User: The target is a DUF4296 domain-containing protein from Ohtaekwangia.

Target sequence: MTRGFKYYTTASVVTLFMTVVLSCSTKEKAPKEILEKEVMVKTIEEILLTEEKVNRLHLSTDSGKKVFDVLRGKVFKKTGIPDSVFANSMNYYMDHPKELEQIYTALVDSLNLKEQKASVRPTTQ

Starting minibinder: MLDFSFDSSSLSSILSKLSALAIYARLIEKNGENKKEIAEEVLKKLKKNFGDGQFFFKDVFEKKKKQ

Predicted structure:
């Protein structure tokens, strides 16, 4: 009976603890659901490059949007980033302007570095 | 992977669109209570400068405008 009490009480405490922990862990709004700034920088860069590819097709706005949405989905599939996780992360950074500025600065630095590398390769100059 | 995307005009276009993030961030820091109005103003500038060829930032700022 003492062991039976221990089992039921222990199971209840463990079950409650596990339920609370799992519920809190899955709803933690943790960094896990928010992509790191470095991941945001790489992902946004790739999405914007994709947008430029679509714009060069000279499609109507409606057709261009549909093609862009398909190709954006392929970016997420390639990187293993769910669309919803990216959307949530973007919303978080849009509400945190100092961190958003850091993402912007890193994007500009990355693109300027790539432009410098293109300028050093004398293909047209 | 990124072989075509680095001609100078594509980079210039991307950098110009990215300035929308900086403008938004600076305006929110100064007056974060007007997020919808700021998002609307930034979206207006994007449309003026790039027309309808701004799919990513249009989605981003439209969502903020509706919040």
């Amino acid at each position: 009976m003492t062991r039976g009490f221990k089992y039921y009480t222990t199971a209840s405490v463990v079950t409650l603890f596990m339920t609370v922990v799992l519920s809190c862990s899955t709803k933690e709004k943790a960094p896990k659901e928010i992509l790191e700034k470095e991941v945001m920088v790489k992902t946004i860069e790739e999405i914007l490059l994709t947008e430029e590819k679509v714009n060069r097709l000279h499609l109507s706005t409606d057709s261009g949007k549909k093609v862009f949405d398909v190709l954006r989905g392929k970016v997420f599939k390639k990187t293993g980033i769910p669309d919803s996780v990216f959307a949530n992360s973007m919303n978080y950074y849009m509400d945190h302007p100092k961190e958003l500025e850091q993402i912007y600065t890193a994007l500009v630095d990355s693109l300027n570095l790539k432009e410098q590398k293109a300028s050093v390769r004398p293909t047209t100059q | 992977m990124l072989d075509f995307s680095f001609d100078s005009s594509s980079l210039s276009s991307i950098l110009s669109k990215l300035s929308a993030l900086a403008i938004y961030a600076r305006l929110i820091e100064k007056n974060g209570e007007n997020k919808k109005e700021i998002a609307e103003e930034v979206l207006k500038k994007l449309k003026k400068n790039f027309g309808d060829g701004q799919f990513f930032f249009k989605d981003v700022f439209e969502k903020k405008k509706k919040q």

Nothing here is measured; all structures and effects on binding are computed predictions.

The first step is S8->E, at a serine in binder helix 1 with no steady target contact. Is the variant a poorer binder than the starting design?

Model: No, it is predicted to be equivalent. The glutamate sits near the target's E115, a like charge that offers it no favorable pairing. The starting design stays.

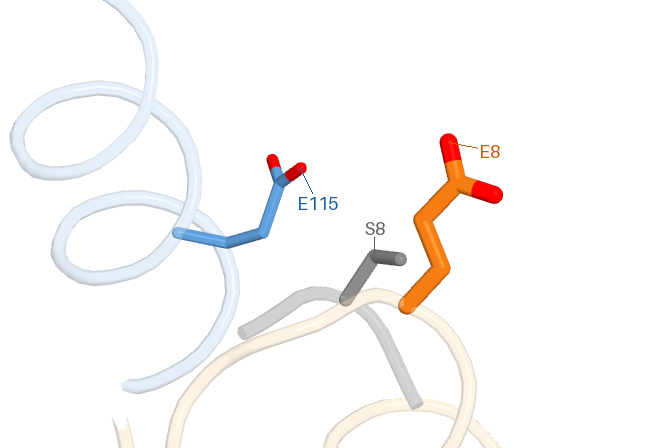
S8->E beside target E115, with the old side chain in gray, the new one in orange and target residues in blue. Each close-up shows one of several predicted models, with close polar atoms joined by dashes; some don't hold up in repeat predictions, and the text doesn't count them.

User: Binder loop residue F6 rests on target L49 and K114, while G53, in another loop, makes a backbone hydrogen bond to target N55. How does F6->L with G53->Q compare with the starting design in affinity?

Model: It outperforms it in the predictions and becomes the best design so far. L6 only grazes the target, whereas Q53 keeps the backbone bond and adds packing against N55. Giving that position a side chain may explain the gain, but neither change is tried alone.

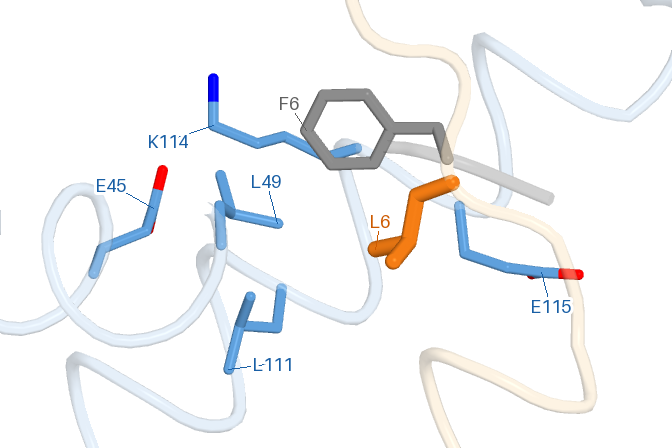
F6->L near target L49, L111, K114 and E115.

User: Binder loop residue F4 now lies against target L49, K53 and R56. What happens to binding with F4->I?

Model: Predicted binding stays put, so F4 remains. The smaller isoleucine just brushes target K53, but binder L6 settles onto target L49, which may offset the lost packing.

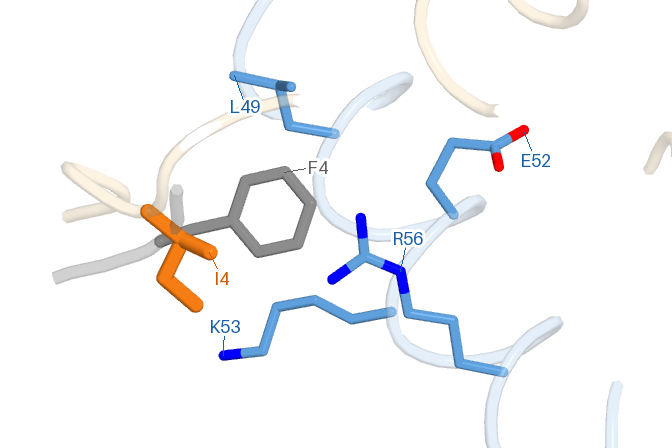
F4->I with target L49, E52, K53 and R56.

User: In binder helix 3, F55 contacts target E51, G64, K65 and F68, and its backbone hydrogen-bonds to E51. Does F55->L give a poorer binder than the best design so far?

Model: No, the modelled binding is equivalent. Leucine keeps the backbone bond and the packing on E51 and F68, which may be the contacts that matter here. Those with G64 and K65 go, as does binder D59's salt bridge to target K65. The change is not kept.

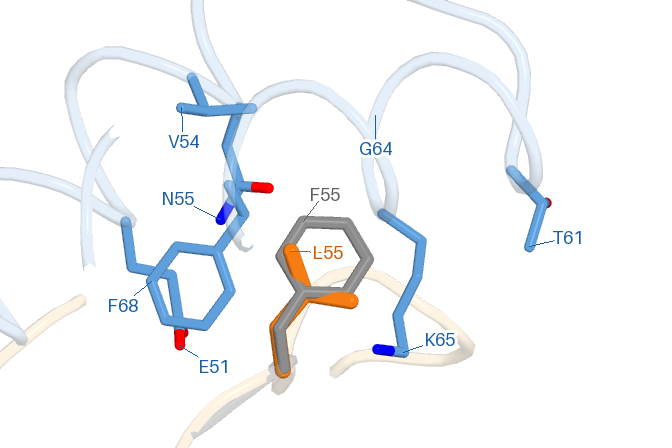
F55->L among target E51, G64, K65 and F68.

User: L11, in binder helix 1, touches target L111 and E115. How does L11->Y compare with the best design so far?

Model: Its predicted affinity is higher, and Y11 is carried forward. Tyrosine keeps both contacts and also reaches target L49, K114 and A118. The larger ring probably fills space that leucine leaves open, covering nonpolar side chains and the carbon stems of charged ones. Binder L2 also gains a backbone hydrogen bond to target K53 and contacts with V54 and L57, so some benefit may be indirect.

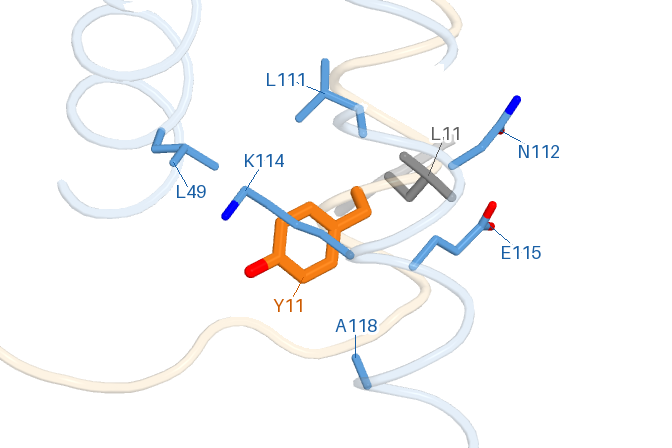
L11->Y among target L49, L111, K114, E115 and A118.

User: Binder F4 now leans on target K53 and R56, with a backbone bond to K53, and F55 still meets target E51, G64, K65 and F68. What happens if I combine F4->I and F55->M?

Model: Computed binding holds steady, and neither is kept. I4 lies against target K53, R56 and L57 without the backbone bond. M55 keeps its own bond to target E51 and trades G64 for V54, suggesting that a flexible nonpolar chain can stand in for the ring.

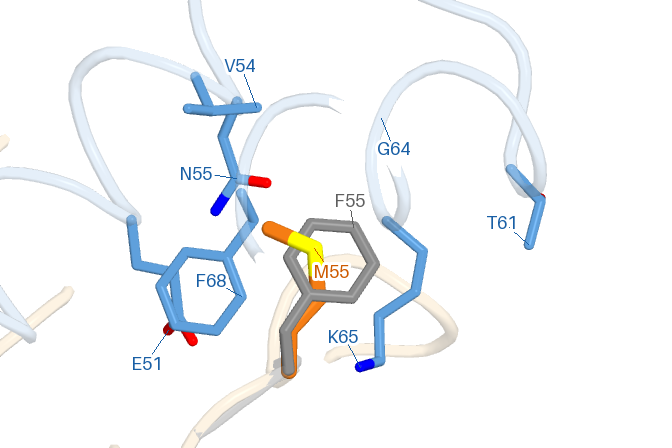
F55->M with target E51, V54, K65 and F68.

User: Does F55->W, enlarging the ring that sits on target E51, G64, K65 and F68, make a poorer binder?

Model: No, an equivalent one is predicted, so F55 stays. Tryptophan retains those contacts and adds target V54 and N55, while binder D52 and D59 lose hold of target T61 and K65, respectively. With leucine and methionine also tolerated, this site seems to accept nonpolar side chains of several sizes without rewarding bulk.

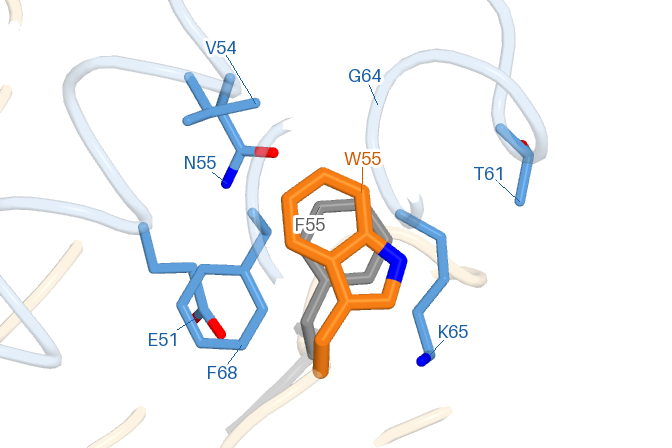
F55->W among target E51, V54, N55, K65 and F68.

User: In binder helix 1, S8 now touches target A118 and S119, and A25 touches target P97 and L100. How does S8->E with A25->I compare with the best design so far?

Model: It matches it closely in predicted affinity and is not adopted. I25 reaches target L100, E101 and Y104, and E8 adds contact with the like-charged target E115. Binder S12 loses its hydrogen bond to E115 and binder R26 its salt bridge to E101, so polar losses may cancel the extra packing.

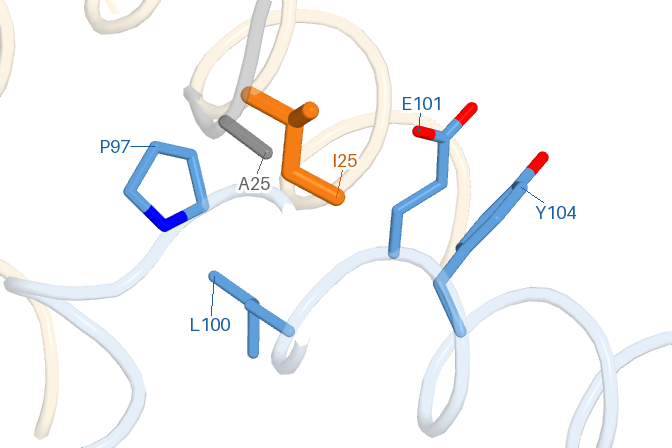
A25->I with target P97, L100, E101 and Y104.

User: On the same binder helix, K17 forms a salt bridge with target E51, and Y24 rests on target M94. What do K17->F and Y24->Q together do to binding?

Model: Predicted binding decreases sharply, and the pair is dropped. Neither new residue holds a steady target contact, and packing shifts around binder I14 and L18. Phenylalanine cannot supply a positive charge for E51, and glutamine offers M94 less nonpolar surface than a ring does. Either loss, or both, could be responsible.

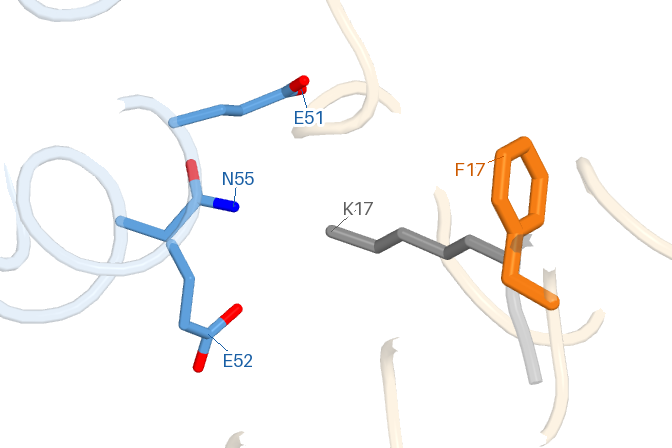
K17->F near target E51, E52 and N55.

User: Binder S13, in helix 1, only skims target E52, and binder loop residue Q54 hardly reaches target E51. Is the variant with S13->P and Q54->D a poorer binder?

Model: No, it is expected to bind about as well. P13 remains marginal at E52, and D54 puts a negative charge near E51. Proline can disrupt a helix and like charges repel, but both positions may be too peripheral for that to matter much. Neither change is kept.

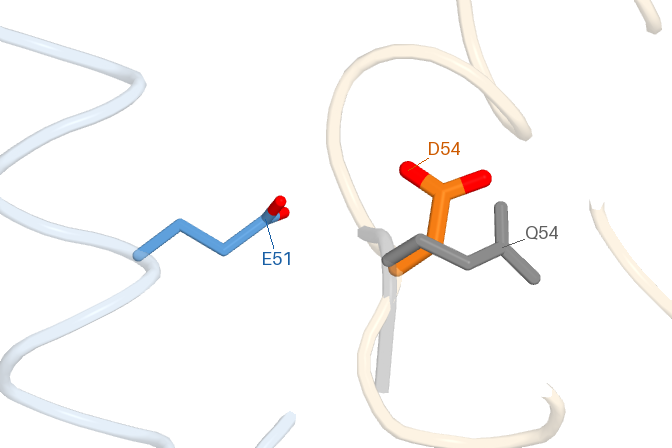
Q54->D beside target E51.

User: How does S8->E alone compare with the best design so far, where the serine lies against target A118 and S119?

Model: The two are closely matched in modelled affinity, so S8 remains. Glutamate contacts target S119 and the like-charged E115, and binder S12 again loses its bond to E115. Near the start of the helix, the charge may be exposed enough for water to screen it.

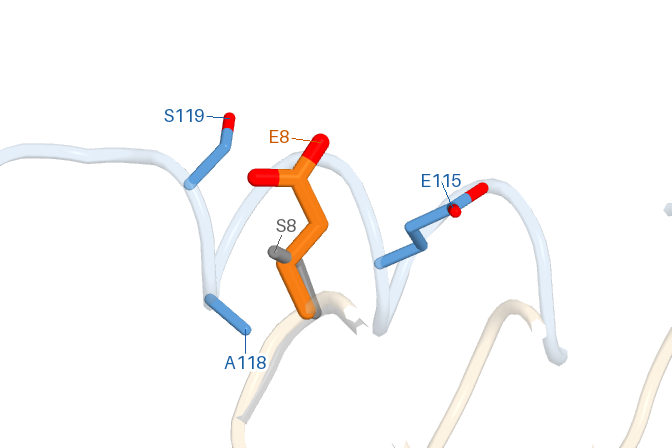
S8->E with target E115, A118 and S119.

User: In binder helix 3, F56 nestles among target I44, I47, L48 and F86, with a backbone bond to E51, while K63 grazes target A87. What happens with F56->Y and K63->F?

Model: Binding is predicted to stay put, and both are set aside. Y56 reproduces the phenylalanine's contacts, so the shared ring probably does the work and the hydroxyl adds little. F63 merely brushes target N91.

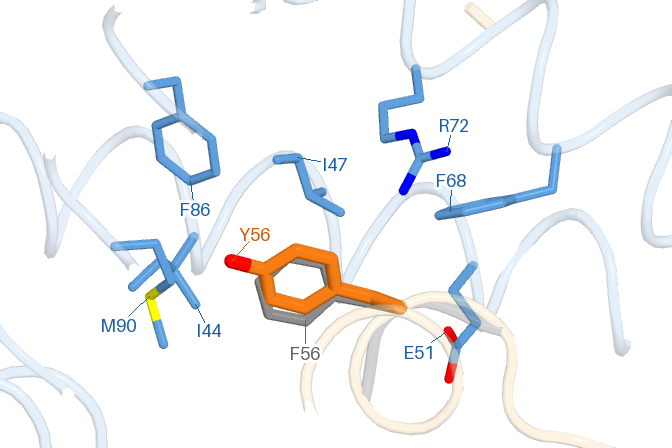
F56->Y among target I44, I47, E51 and F86.

User: D59, also in binder helix 3, forms salt bridges with target K65 and R72 but sits near target D69. Does D59->E make a poorer binder?

Model: No, the prediction is an equivalent binder, and D59 stays. The longer glutamate keeps the bridge to R72, loses the one to K65 and avoids D69. Giving up an attraction and a repulsion together plausibly evens out.

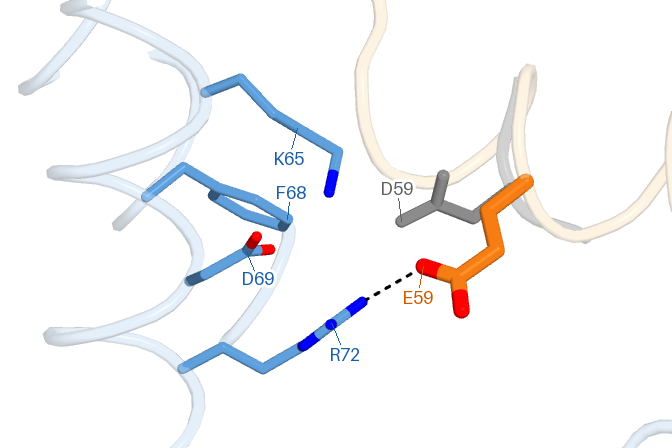
D59->E near target K65, D69 and R72.

User: How does F4->I alone compare with the best design so far, where the ring meets target K53 and R56 and the backbone bonds to K53?

Model: Computed affinity is about the same, so F4 is retained. Isoleucine touches target K53, R56 and L57, but both it and binder L2 lack the backbone bonds to K53. As in the earlier steps, an aromatic ring appears unnecessary here.

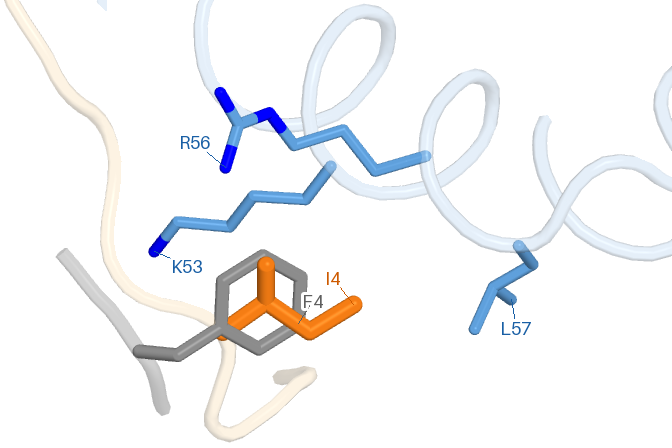
F4->I with target K53, R56 and L57.

User: L15, in binder helix 1, sits against target V108, L111 and N112. What happens to binding if I introduce L15->K?

Model: Predicted binding is essentially unchanged, and L15 stays. Lysine leaves V108 but still touches L111, hydrogen-bonds to N112 and forms a salt bridge with target E115. The position borders both nonpolar and polar surface, so the new bonds may simply replace lost contacts.

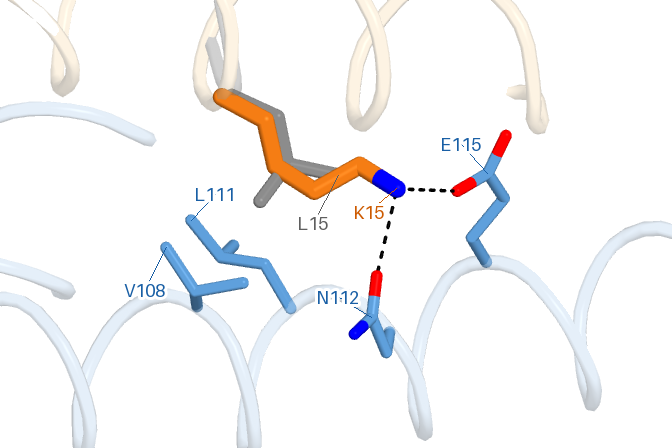
L15->K among target V108, L111, N112 and E115.

User: The binder's terminal M1 touches target K74 and V75, and S10, in helix 1, rests on and hydrogen-bonds to target E52. Do M1->N and S10->G give a poorer binder?

Model: No, they are modelled as equivalent, and are not carried forward. N1 has no lasting contact, and G10 only skims target E52 and R56. Binder S13 takes over hydrogen bonding to E52, which may compensate, and the chain's tip may contribute little anyway.

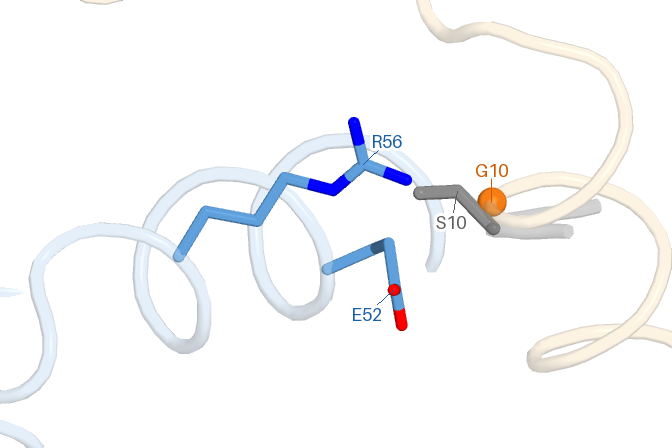
S10->G near target E52 and R56.

User: Binder Q54 makes only glancing contact with target E51, and the binder's terminal Q67 hydrogen-bonds to target N91. How does Q54->N with Q67->R compare with the best design so far?

Model: It falls short in predicted affinity and is discarded. N54 remains marginal, while R67 has no steady partner. The lost bond to N91 is a plausible cause, though the changes are not separated. Binder D59 also loses its bridge to target K65, but that happens in other steps without a predicted penalty.

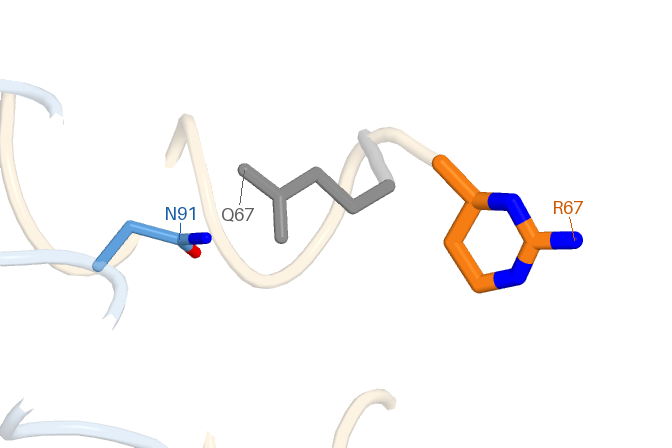
Q67->R beside target N91.

User: Which design is best overall?

Model: The one carrying F6->L, L11->Y and G53->Q. It is predicted to bind far better than the start, and its interface is modelled with confidence.

Final sequence: MLDFSLDSSSYSSILSKLSALAIYARLIEKNGENKKEIAEEVLKKLKKNFGDQQFFFKDVFEKKKKQ

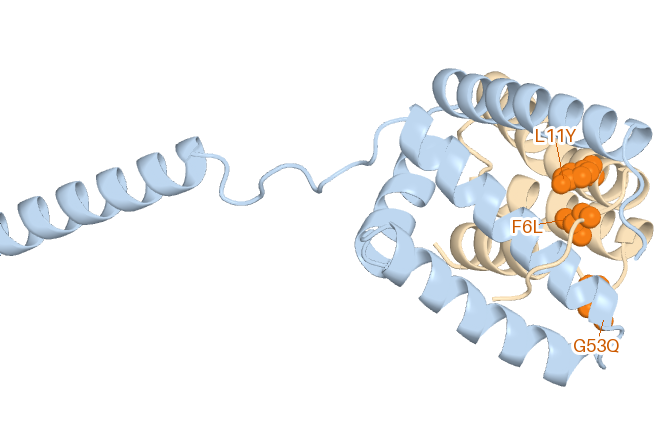
The final complex, with the target in pale blue, the binder in pale orange and the side chains that differ from the start as orange spheres.

User: What does this target want from a binder?

Model: The predictions favor broad nonpolar packing from binder helices 1 and 3, supported by polar pairs. The clearest preference is for tyrosine over leucine at binder position 11, spanning target L49, L111 and A118. Binder L6 and Q53 are favored as a pair.

Binder position 56 suits an aromatic ring against target I44, I47, L48 and F86, while 55 accepts various sizeable nonpolar side chains against target F68, and 59 takes either acidic residue opposite target R72. Binder I14, L18, L21, F57, V60 and F61 supply further nonpolar contacts, though no step probes them.

The predictions also favor keeping binder K17 opposite target E51, Y24 on target M94 and Q67 bonded to target N91, with the caution that this evidence comes from paired changes. They argue against giving up such contacts for side chains that find no partner, and show no gain from extra bulk at binder position 55 or a negative charge at position 8.